Mutating a minibinder against a Nostocales response regulator

The target was a two-component response regulator from Nostocales, possibly a single domain of it: MKDLTSEKPRVLIADDDECIQIIFSFLLEQEGWEVKQARDGQEALDSVLKWQPNLLLMDYEMPKLTGAEVYQKLQLYGIKITVILISSYIDLEQLAASLGIIYYLHKPFDIPDFFKIIKFACKNLICKG

The starting binder had this sequence: MERRRRLLELLRESMPEWKVELIEEAMELAESRGVKEESLENLLDRIEEYYRRKVERQRRRRQ

Co-folded model of the target and the binder:
């Protein structure tokens, strides 16, 4: 009865950068995630509503809706989802704080930092200590 | 090895170094985990296709 969670956790990657989408999808699939991609903010919002991912990796600067607008709409709809804001925005810490987003990662970054923030953001699912 | 090295050299001409380093590190991590060669080949295929589309967009701007 131990592994009723044979279902993969779901991550949505919202970023209009094709290179980032390729890299993130590869890394997260190797970690056992089911991955979907959104190339703009409207697609990201629609995918969260339709697919209900466990984790949203979201850029700030996207076509149609910014990451801020997506997050604000999710809050308005009462949707509880773990969000990591990953962006090159200069004052990313201040931006995240103003939105109430706890977890963020500044571009540029390396893979250890990428997994560190994911582990930190998802500790309710993984960490029991 | 020769395909990967050539691709990375080409990518360095067209994208920030930190992205090239992410690609390199992702492949190295996958190798250390014993990921199937087919999965690594698929990653390389997707990156090459991305690069080719980027080059094609640049050429269209030449007129």
């Amino acid at each position: 009865m131990k592994d009723l969670t044979s279902e993969k956790p779901r991550v949505l990657i919202a970023d209009d950068d094709e290179c980032i989408q390729i890299i993130f999808s590869f890394l997260l699939e190797q970690e056992g995630w089911e991955v979907k991609q959104a190339r703009d903010g409207q697609e990201a919002l629609d995918s969260v509503l339709k697919w209900q991912p466990n984790l949203l990796l979201m850029d700030y600067e996207m076509p149609k809706l910014t990451g801020a607008e997506v997050y604000q709409k999710l809050q308005l709809y009462g949707i509880k989802i773990t969000v990591i804001l990953i962006s090159s925005y200069i004052d990313l810490e201040q931006l995240a704080a103003s939105l109430g987003i706890i977890y963020y990662l500044h571009k540029p970054f390396d893979i250890p930092d990428f997994f560190k923030i994911i582990k930190f953001a998802c500790k309710n699912l993984i960490c029991k200590g | 090895m020769e395909r990967r090295r050539r691709l990375l050299e080409l990518l360095r001409e067209s994208m920030p170094e930190w992205k090239v380093e992410l690609i390199e590190e992702a492949m190295e991590l996958a190798e250390s985990r014993g990921v199937k060669e087919e999965s690594l080949e698929n990653l390389l295929d997707r990156i090459e296709e991305y690069y080719r589309r980027k080059v094609e967009r640049q050429r269209r701007r030449r007129q």

All structures and effects on binding described here came from computation, and none was measured in an experiment.

Trial 1. We began with A26R+L29M+V35D, and predicted affinity fell far below that of the starting design, which remained the parent. In the parent, Ala26 on the binder's second helix lay against the target's Leu27. Binder Leu29 grazed the target's Leu27, Ile111 and Phe115, and Val35, in the following loop, rested on the target's Gln30. The mutant could not be placed reliably, so we had no new contacts to inspect. A long, charged arginine may have been a poor fit beside a leucine, but the other mutations could also have contributed.

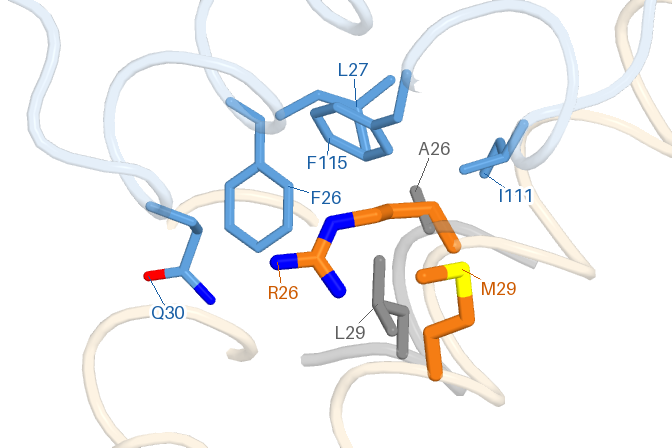
A26R and L29M are shown near target Phe26, Leu27, Gln30, Ile111 and Phe115, with old side chains in gray, new ones in orange and target residues in blue. Only one of the repeated predictions is pictured each time, with dashes for its possible hydrogen bonds; only those that persist from model to model count as bonds in the text.

Trial 2. With I23K+E25L+L29I, the binder was much less likely to bind, by the model. Both chains have an isoleucine at position 23, and in the parent these two touched, while binder Glu25 leaned on the target's Ile111. Again the prediction offered no trustworthy arrangement of the complex. Burying a lysine's charge against a hydrocarbon side chain is usually costly, which made I23K a plausible, though unproven, culprit.

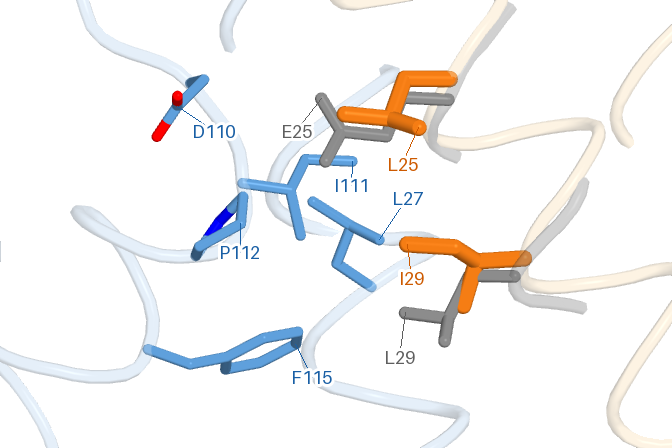
L29I and E25L are shown near target Leu27, Asp110, Ile111, Pro112 and Phe115, with the variant superimposed on the parent's pose.

Trial 3. The modelled interface deteriorated sharply under W18L+K19Y+I23W. Near the start of the parent's second helix, Trp18 had spread its rings across the target's Ile20, Lys107, Pro108 and Phe109, and Lys19 had formed a salt bridge with the target's Asp17. Leucine offers less surface than tryptophan, tyrosine has no positive charge, and a tryptophan at binder position 23 needs considerably more room. Any of these might have mattered, but the mutant's position was too uncertain to tell.

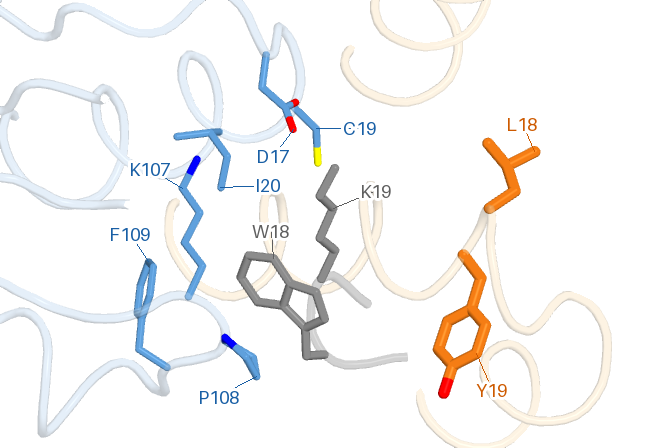
W18L and K19Y are shown near target Asp17, Cys19, Ile20 and Lys107 through Phe109, with the variant overlaid on the parent's pose.

Trial 4. W18E+K19I+E25Q lowered predicted affinity by a wide margin. Where the binder's tryptophan had covered a broad patch, Glu18 only brushed the target's Pro108. Binder Ile19 touched the target's Cys19 and Ile20 but gave up the salt bridge, and binder Leu22 lost the target's Asp110. Binder Gln25 kept the contact with target Ile111, reached Asp110 and added a hydrogen bond to the Ile111 backbone. That gain apparently could not make up for the losses at the start of the helix.

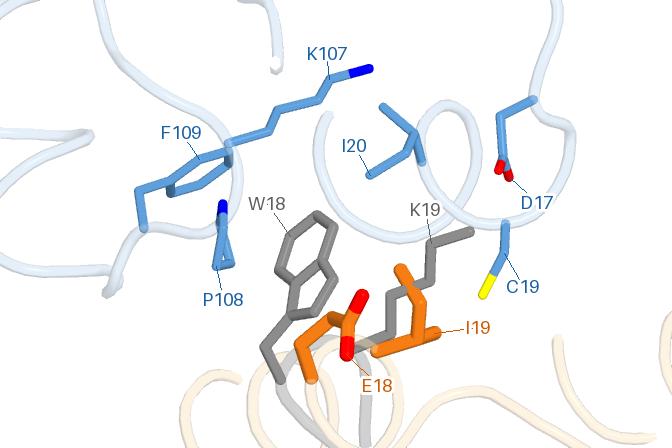
K19I and W18E are shown with target Asp17, Cys19, Ile20, Lys107, Pro108 and Phe109.

Trial 5. Next came W18E+E25Q+Y50W, which the model also judged far less likely to bind. Binder Glu18 held on to the target's Pro108 alone, Gln25 made the same backbone hydrogen bond, and Leu22 again let go of target Asp110. On the binder's third helix, Tyr50 had lain on the target's Glu18 and Cys19, and the larger Trp50 reached Ile22 as well. The shrunken footprint at position 18 may have contributed, although the contacts did not account for so large a drop.

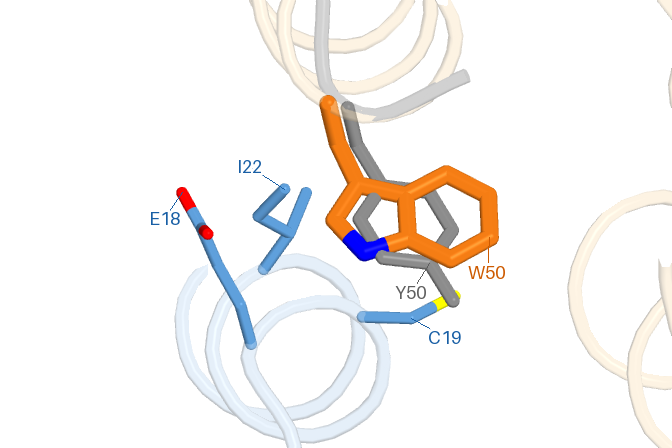
Y50W is shown beside target Glu18, Cys19 and Ile22.

Trial 6. Predicted affinity was lower for W18R+K19R+E25A. Binder Arg19 preserved the salt bridge to target Asp17 and touched Cys19, and binder Ala25 still met target Ile111. Arg18, however, retained only Pro108 from the tryptophan's patch on the target. The binder's Ala26 gained target Ile23, but its Met15 lost Cys19 and its Leu22 lost Phe109 and Asp110. Since the charge pair survived, thinner packing against this target loop seemed the likelier explanation.

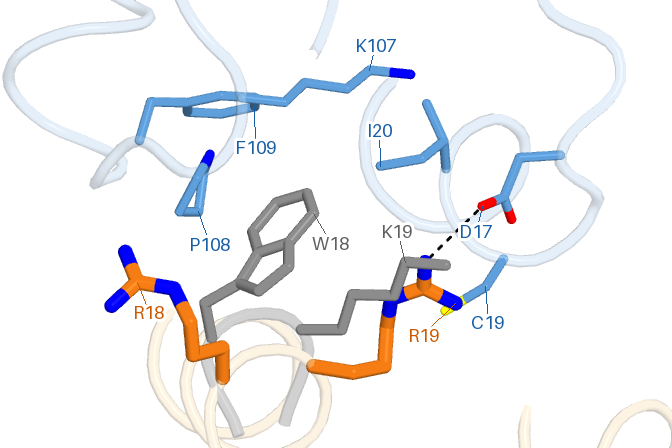
W18R and K19R are shown with target Asp17, Cys19, Ile20 and Lys107 through Phe109.

Trial 7. L22I+A30I+L40I caused a large deterioration of the modelled interface. Binder Leu22 had sat among the target's Ile23, Phe109, Asp110 and Ile111, and isoleucine kept all of these except Asp110. Binder position 30 still touched the target's Phe26, and position 40 still only skimmed it. Such small changes in contact did not explain the result. Isoleucine branches close to the backbone and may have fitted less comfortably than leucine at 22 or alanine at 30.

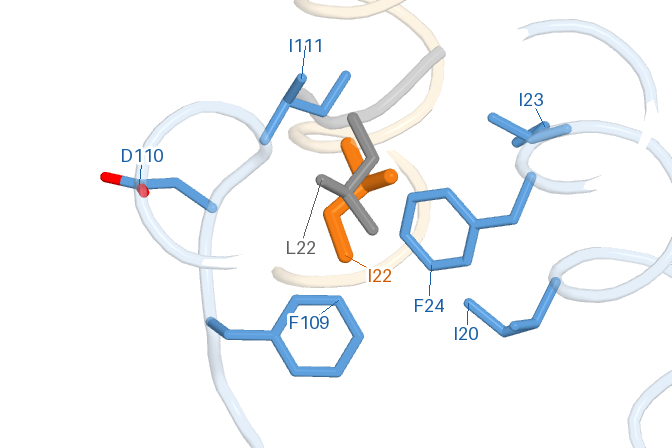
L22I is shown among target Ile20, Ile23, Phe24, Phe109, Asp110 and Ile111.

Trial 8. For A26L+L43E+Y50W, predicted affinity was much lower. Binder Leu26 reached the target's Ile23 and Phe26 in addition to Leu27. On the third helix, Leu43 had packed against target Phe26, whereas Glu43 met Ile22 instead, and Trp50 touched only target Glu18. Elsewhere, binder Trp18 lost target Ile20, and binder Val35 moved from Gln30 to Phe26. These scattered changes suggested that the binder had shifted, perhaps pushed by the bulk at 26 or unsettled by a charge facing a nonpolar surface.

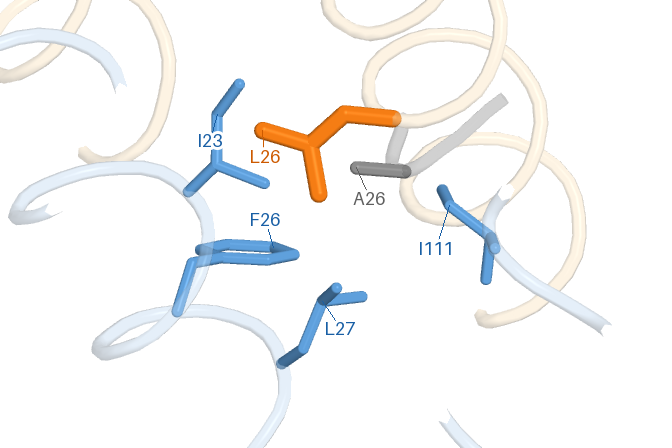
A26L is shown with target Ile23, Phe26, Leu27 and Ile111.

Trial 9. The model found I23F+L29I+R46L less likely to bind than the parent. Binder Phe23 added the target's Cys19 to its contact with Ile23, binder Ile29 settled on target Ile111, and binder Leu46 touched target Ile22 just as the arginine had. The contacts gave no clear reason for the decline, and we could see that touching more of the target did not guarantee a better prediction.

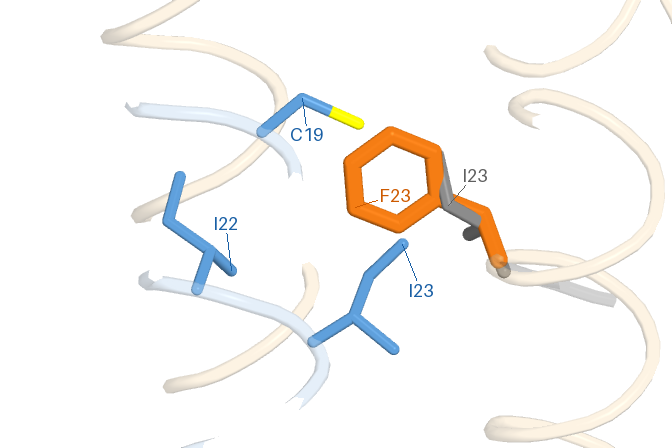
I23F is shown next to target Cys19, Ile22 and Ile23.

Trial 10. W18E+E25Q+R46K left predicted affinity essentially unchanged, so the parent was kept. Binder Glu18 made only glancing contact with target Pro108, Gln25 bonded to the backbone of target Ile111, and Lys46 stayed on target Ile22. The binder's Leu22 lost Asp110, and its Ala26 traded the target's Leu27 for Ile23. Trials 4 and 5 had also contained W18E+E25Q, so that pair alone could not explain their steep falls. Lysine at 46 may have compensated here, or K19I and Y50W may have done harm there.

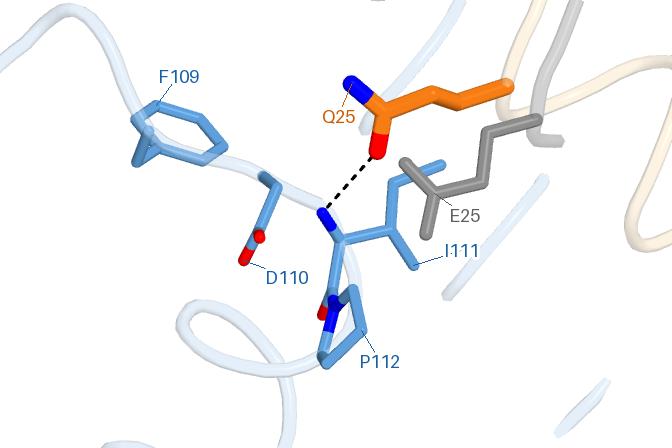
E25Q is shown beside target Phe109, Asp110, Ile111 and Pro112.

Trial 11. With L11M+E25Q+R46K, predicted affinity was higher, and this design became the parent. Position 11, on the binder's first helix, had no lasting contact with the target before or after. Binder Gln25 touched target Ile111 and hydrogen-bonded to its backbone, Lys46 lay on target Ile22, and binder Met15 lost target Cys19. Replacing glutamate with a neutral amide may have suited the neighborhood of the target's acidic Asp110. The comparison with trial 10 suggested that Trp18 was worth keeping, although an indirect effect of Met11 could not be excluded.

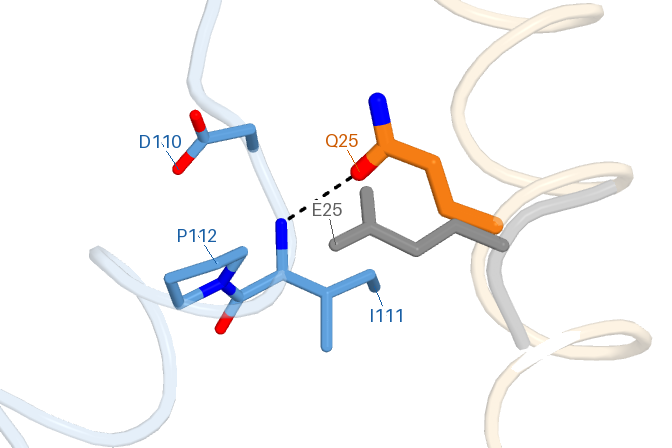
E25Q is shown with target Asp110, Ile111 and Pro112.

Trial 12. Applied to the new parent, R33V+K46I+R53Y made the modelled interface deteriorate severely. The binder's Arg33 had paired with the target's Glu31, and its Arg53 with Glu18, at opposite ends of the same target helix. Neither valine nor tyrosine kept a steady contact, while binder Ile46 still touched target Ile22. Losing both salt bridges was the most natural explanation, though we could not weigh them separately or clear K46I.

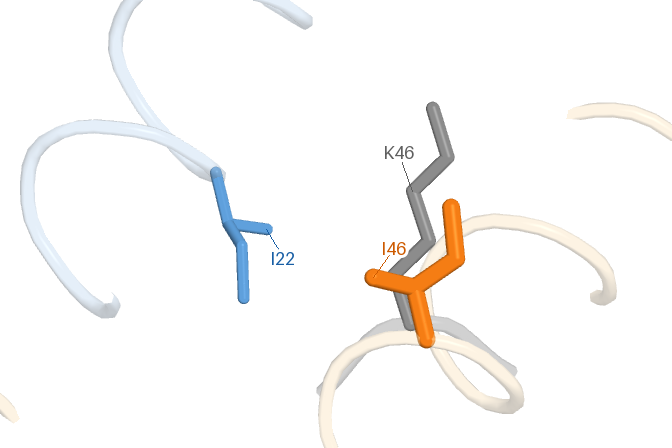
K46I is shown against target Ile22.

Trial 13. L40I+L43F+Y50W improved the modelled interface, and all three mutations were carried forward into the next parent. Binder Leu43 had touched only the target's Phe26, but Phe43 spanned Ile22, Ile23 and Phe26. Binder Ala26 also gained target Phe26, while Gln25 lost its backbone hydrogen bond. Trp50 touched the target's Glu18, Cys19 and Ile22, as this parent's tyrosine had, and Ile40 remained at the fringe of Phe26. An aromatic ring filling out the nonpolar patch was the most visible gain, but no variant tested L43F alone.

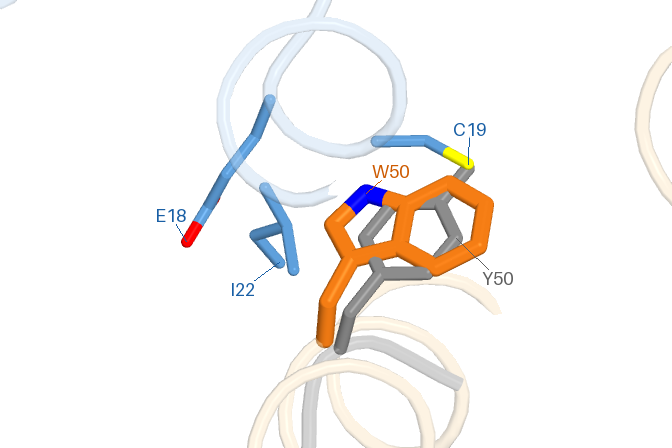
Y50W is shown with target Glu18, Cys19 and Ile22.

Trial 14. E17P+W18D+K19I gave a binder that was less likely to bind, by the model. Binder position 17 stayed clear of the target. Trp18 had covered the target's Ile20, Lys107 and Pro108, whereas Asp18 reached only Pro108. Lys19 had paired with target Asp17 and touched Cys19, but Ile19 merely grazed Cys19 and Ile20. Binder Leu22 also lost target Asp110. The Gln25 hydrogen bond returned, yet it apparently did not offset the missing ring and charge.

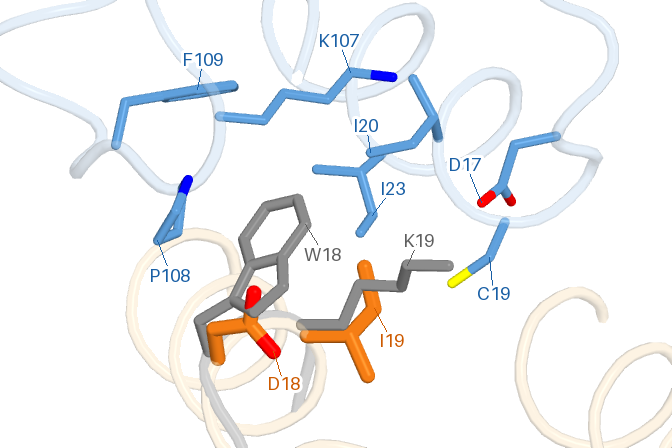
W18D and K19I are shown with target Asp17, Cys19, Ile20, Ile23 and Lys107 through Phe109.

Trial 15. Predicted affinity dropped with K19I+F43L+L44M. Binder Ile19 again gave up the salt bridge for faint contacts, here with the target's Cys19, Ile20 and Ile23. Restoring leucine at binder position 43 left only the contact with target Phe26, and position 44 had no steady partner either way. Gln25 regained its hydrogen bond. The result was consistent with useful roles for both Lys19 and Phe43, without separating them.

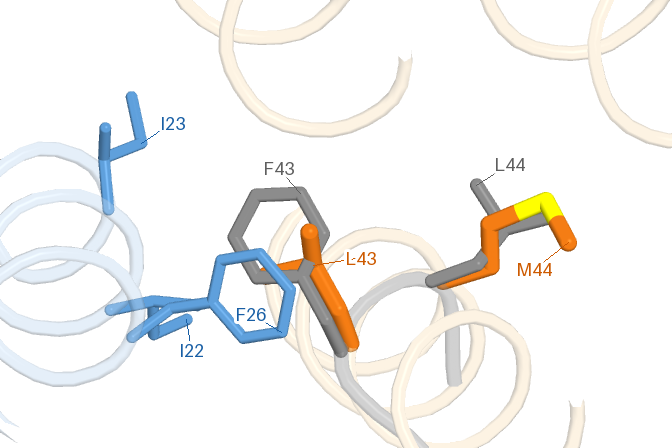
F43L and L44M are shown near target Ile22, Ile23 and Phe26.

Trial 16. Under W18D+K19I+N42D, the modelled interface deteriorated. Binder position 42 made no lasting contact as asparagine or aspartate. As in trial 14, binder Asp18 kept only target Pro108, Ile19 skimmed Cys19 and Ile20, Leu22 lost Asp110, and Gln25 recovered its hydrogen bond. Seeing the same pattern with a different third mutation pointed toward the shared pair, W18D+K19I.

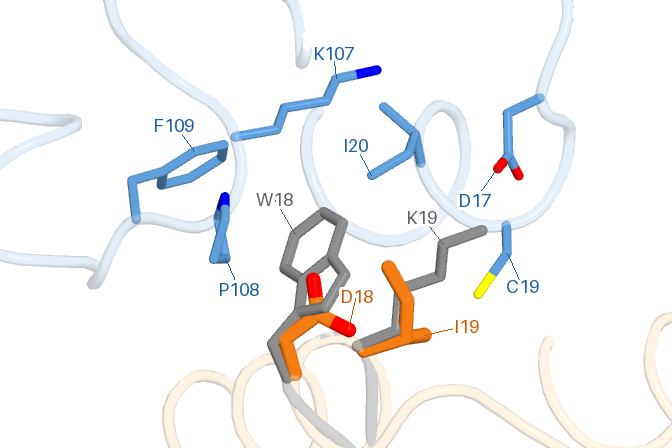
W18D and K19I are shown beside target Asp17, Cys19, Ile20, Lys107, Pro108 and Phe109.

The best design overall was the one from trial 13, carrying L11M+E25Q+L40I+L43F+R46K+Y50W. Its interface was modelled with confidence, and its predicted affinity was far higher than at the start.

Its sequence was: MERRRRLLELMRESMPEWKVELIEQAMELAESRGVKEESIENFLDKIEEWYRRKVERQRRRRQ

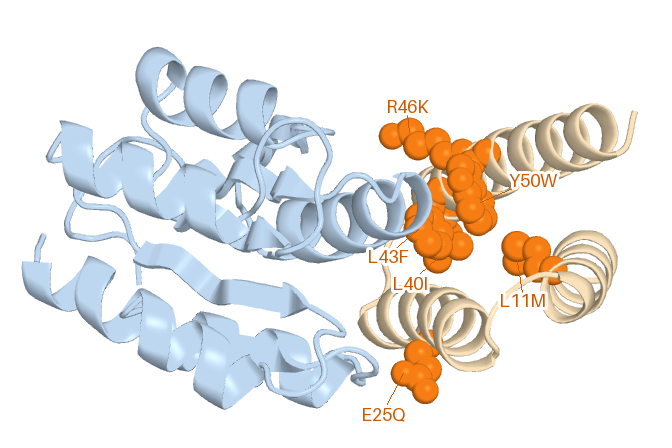
The final complex is shown with the target in pale blue, the binder in pale orange and the side chains that differ from the start as orange spheres.

So what did this target want from a binder? The predictions favored nonpolar cover for the target's Ile22, Ile23, Phe26, Leu27 and Ile111. The binder supplied it with Leu22 and Ile23, small alanines at 26 and 30, and an aromatic Phe43, with Leu29 on target Phe115 and Ile47 on target Ile22. Large rings flanked this core, with Trp18 over the target's Ile20, Lys107 and Pro108, and Trp50 over Glu18, Cys19 and Ile22, although Y50W helped, if at all, in only one combination.

Around the edges, the predictions favored positive charges at binder positions 19, 33 and 53, facing the target's Asp17, Glu31 and Glu18. They also favored Gln25 together with Lys46, though the glutamine's hydrogen bond was absent from the best design. The changes to avoid, by the model, were removing those salt bridges, replacing Trp18, putting charges at 23, 26 or 43, and enlarging the two alanines or swapping Leu22 for isoleucine. Because every trial combined mutations, each of these preferences remained an inference from the combinations tried.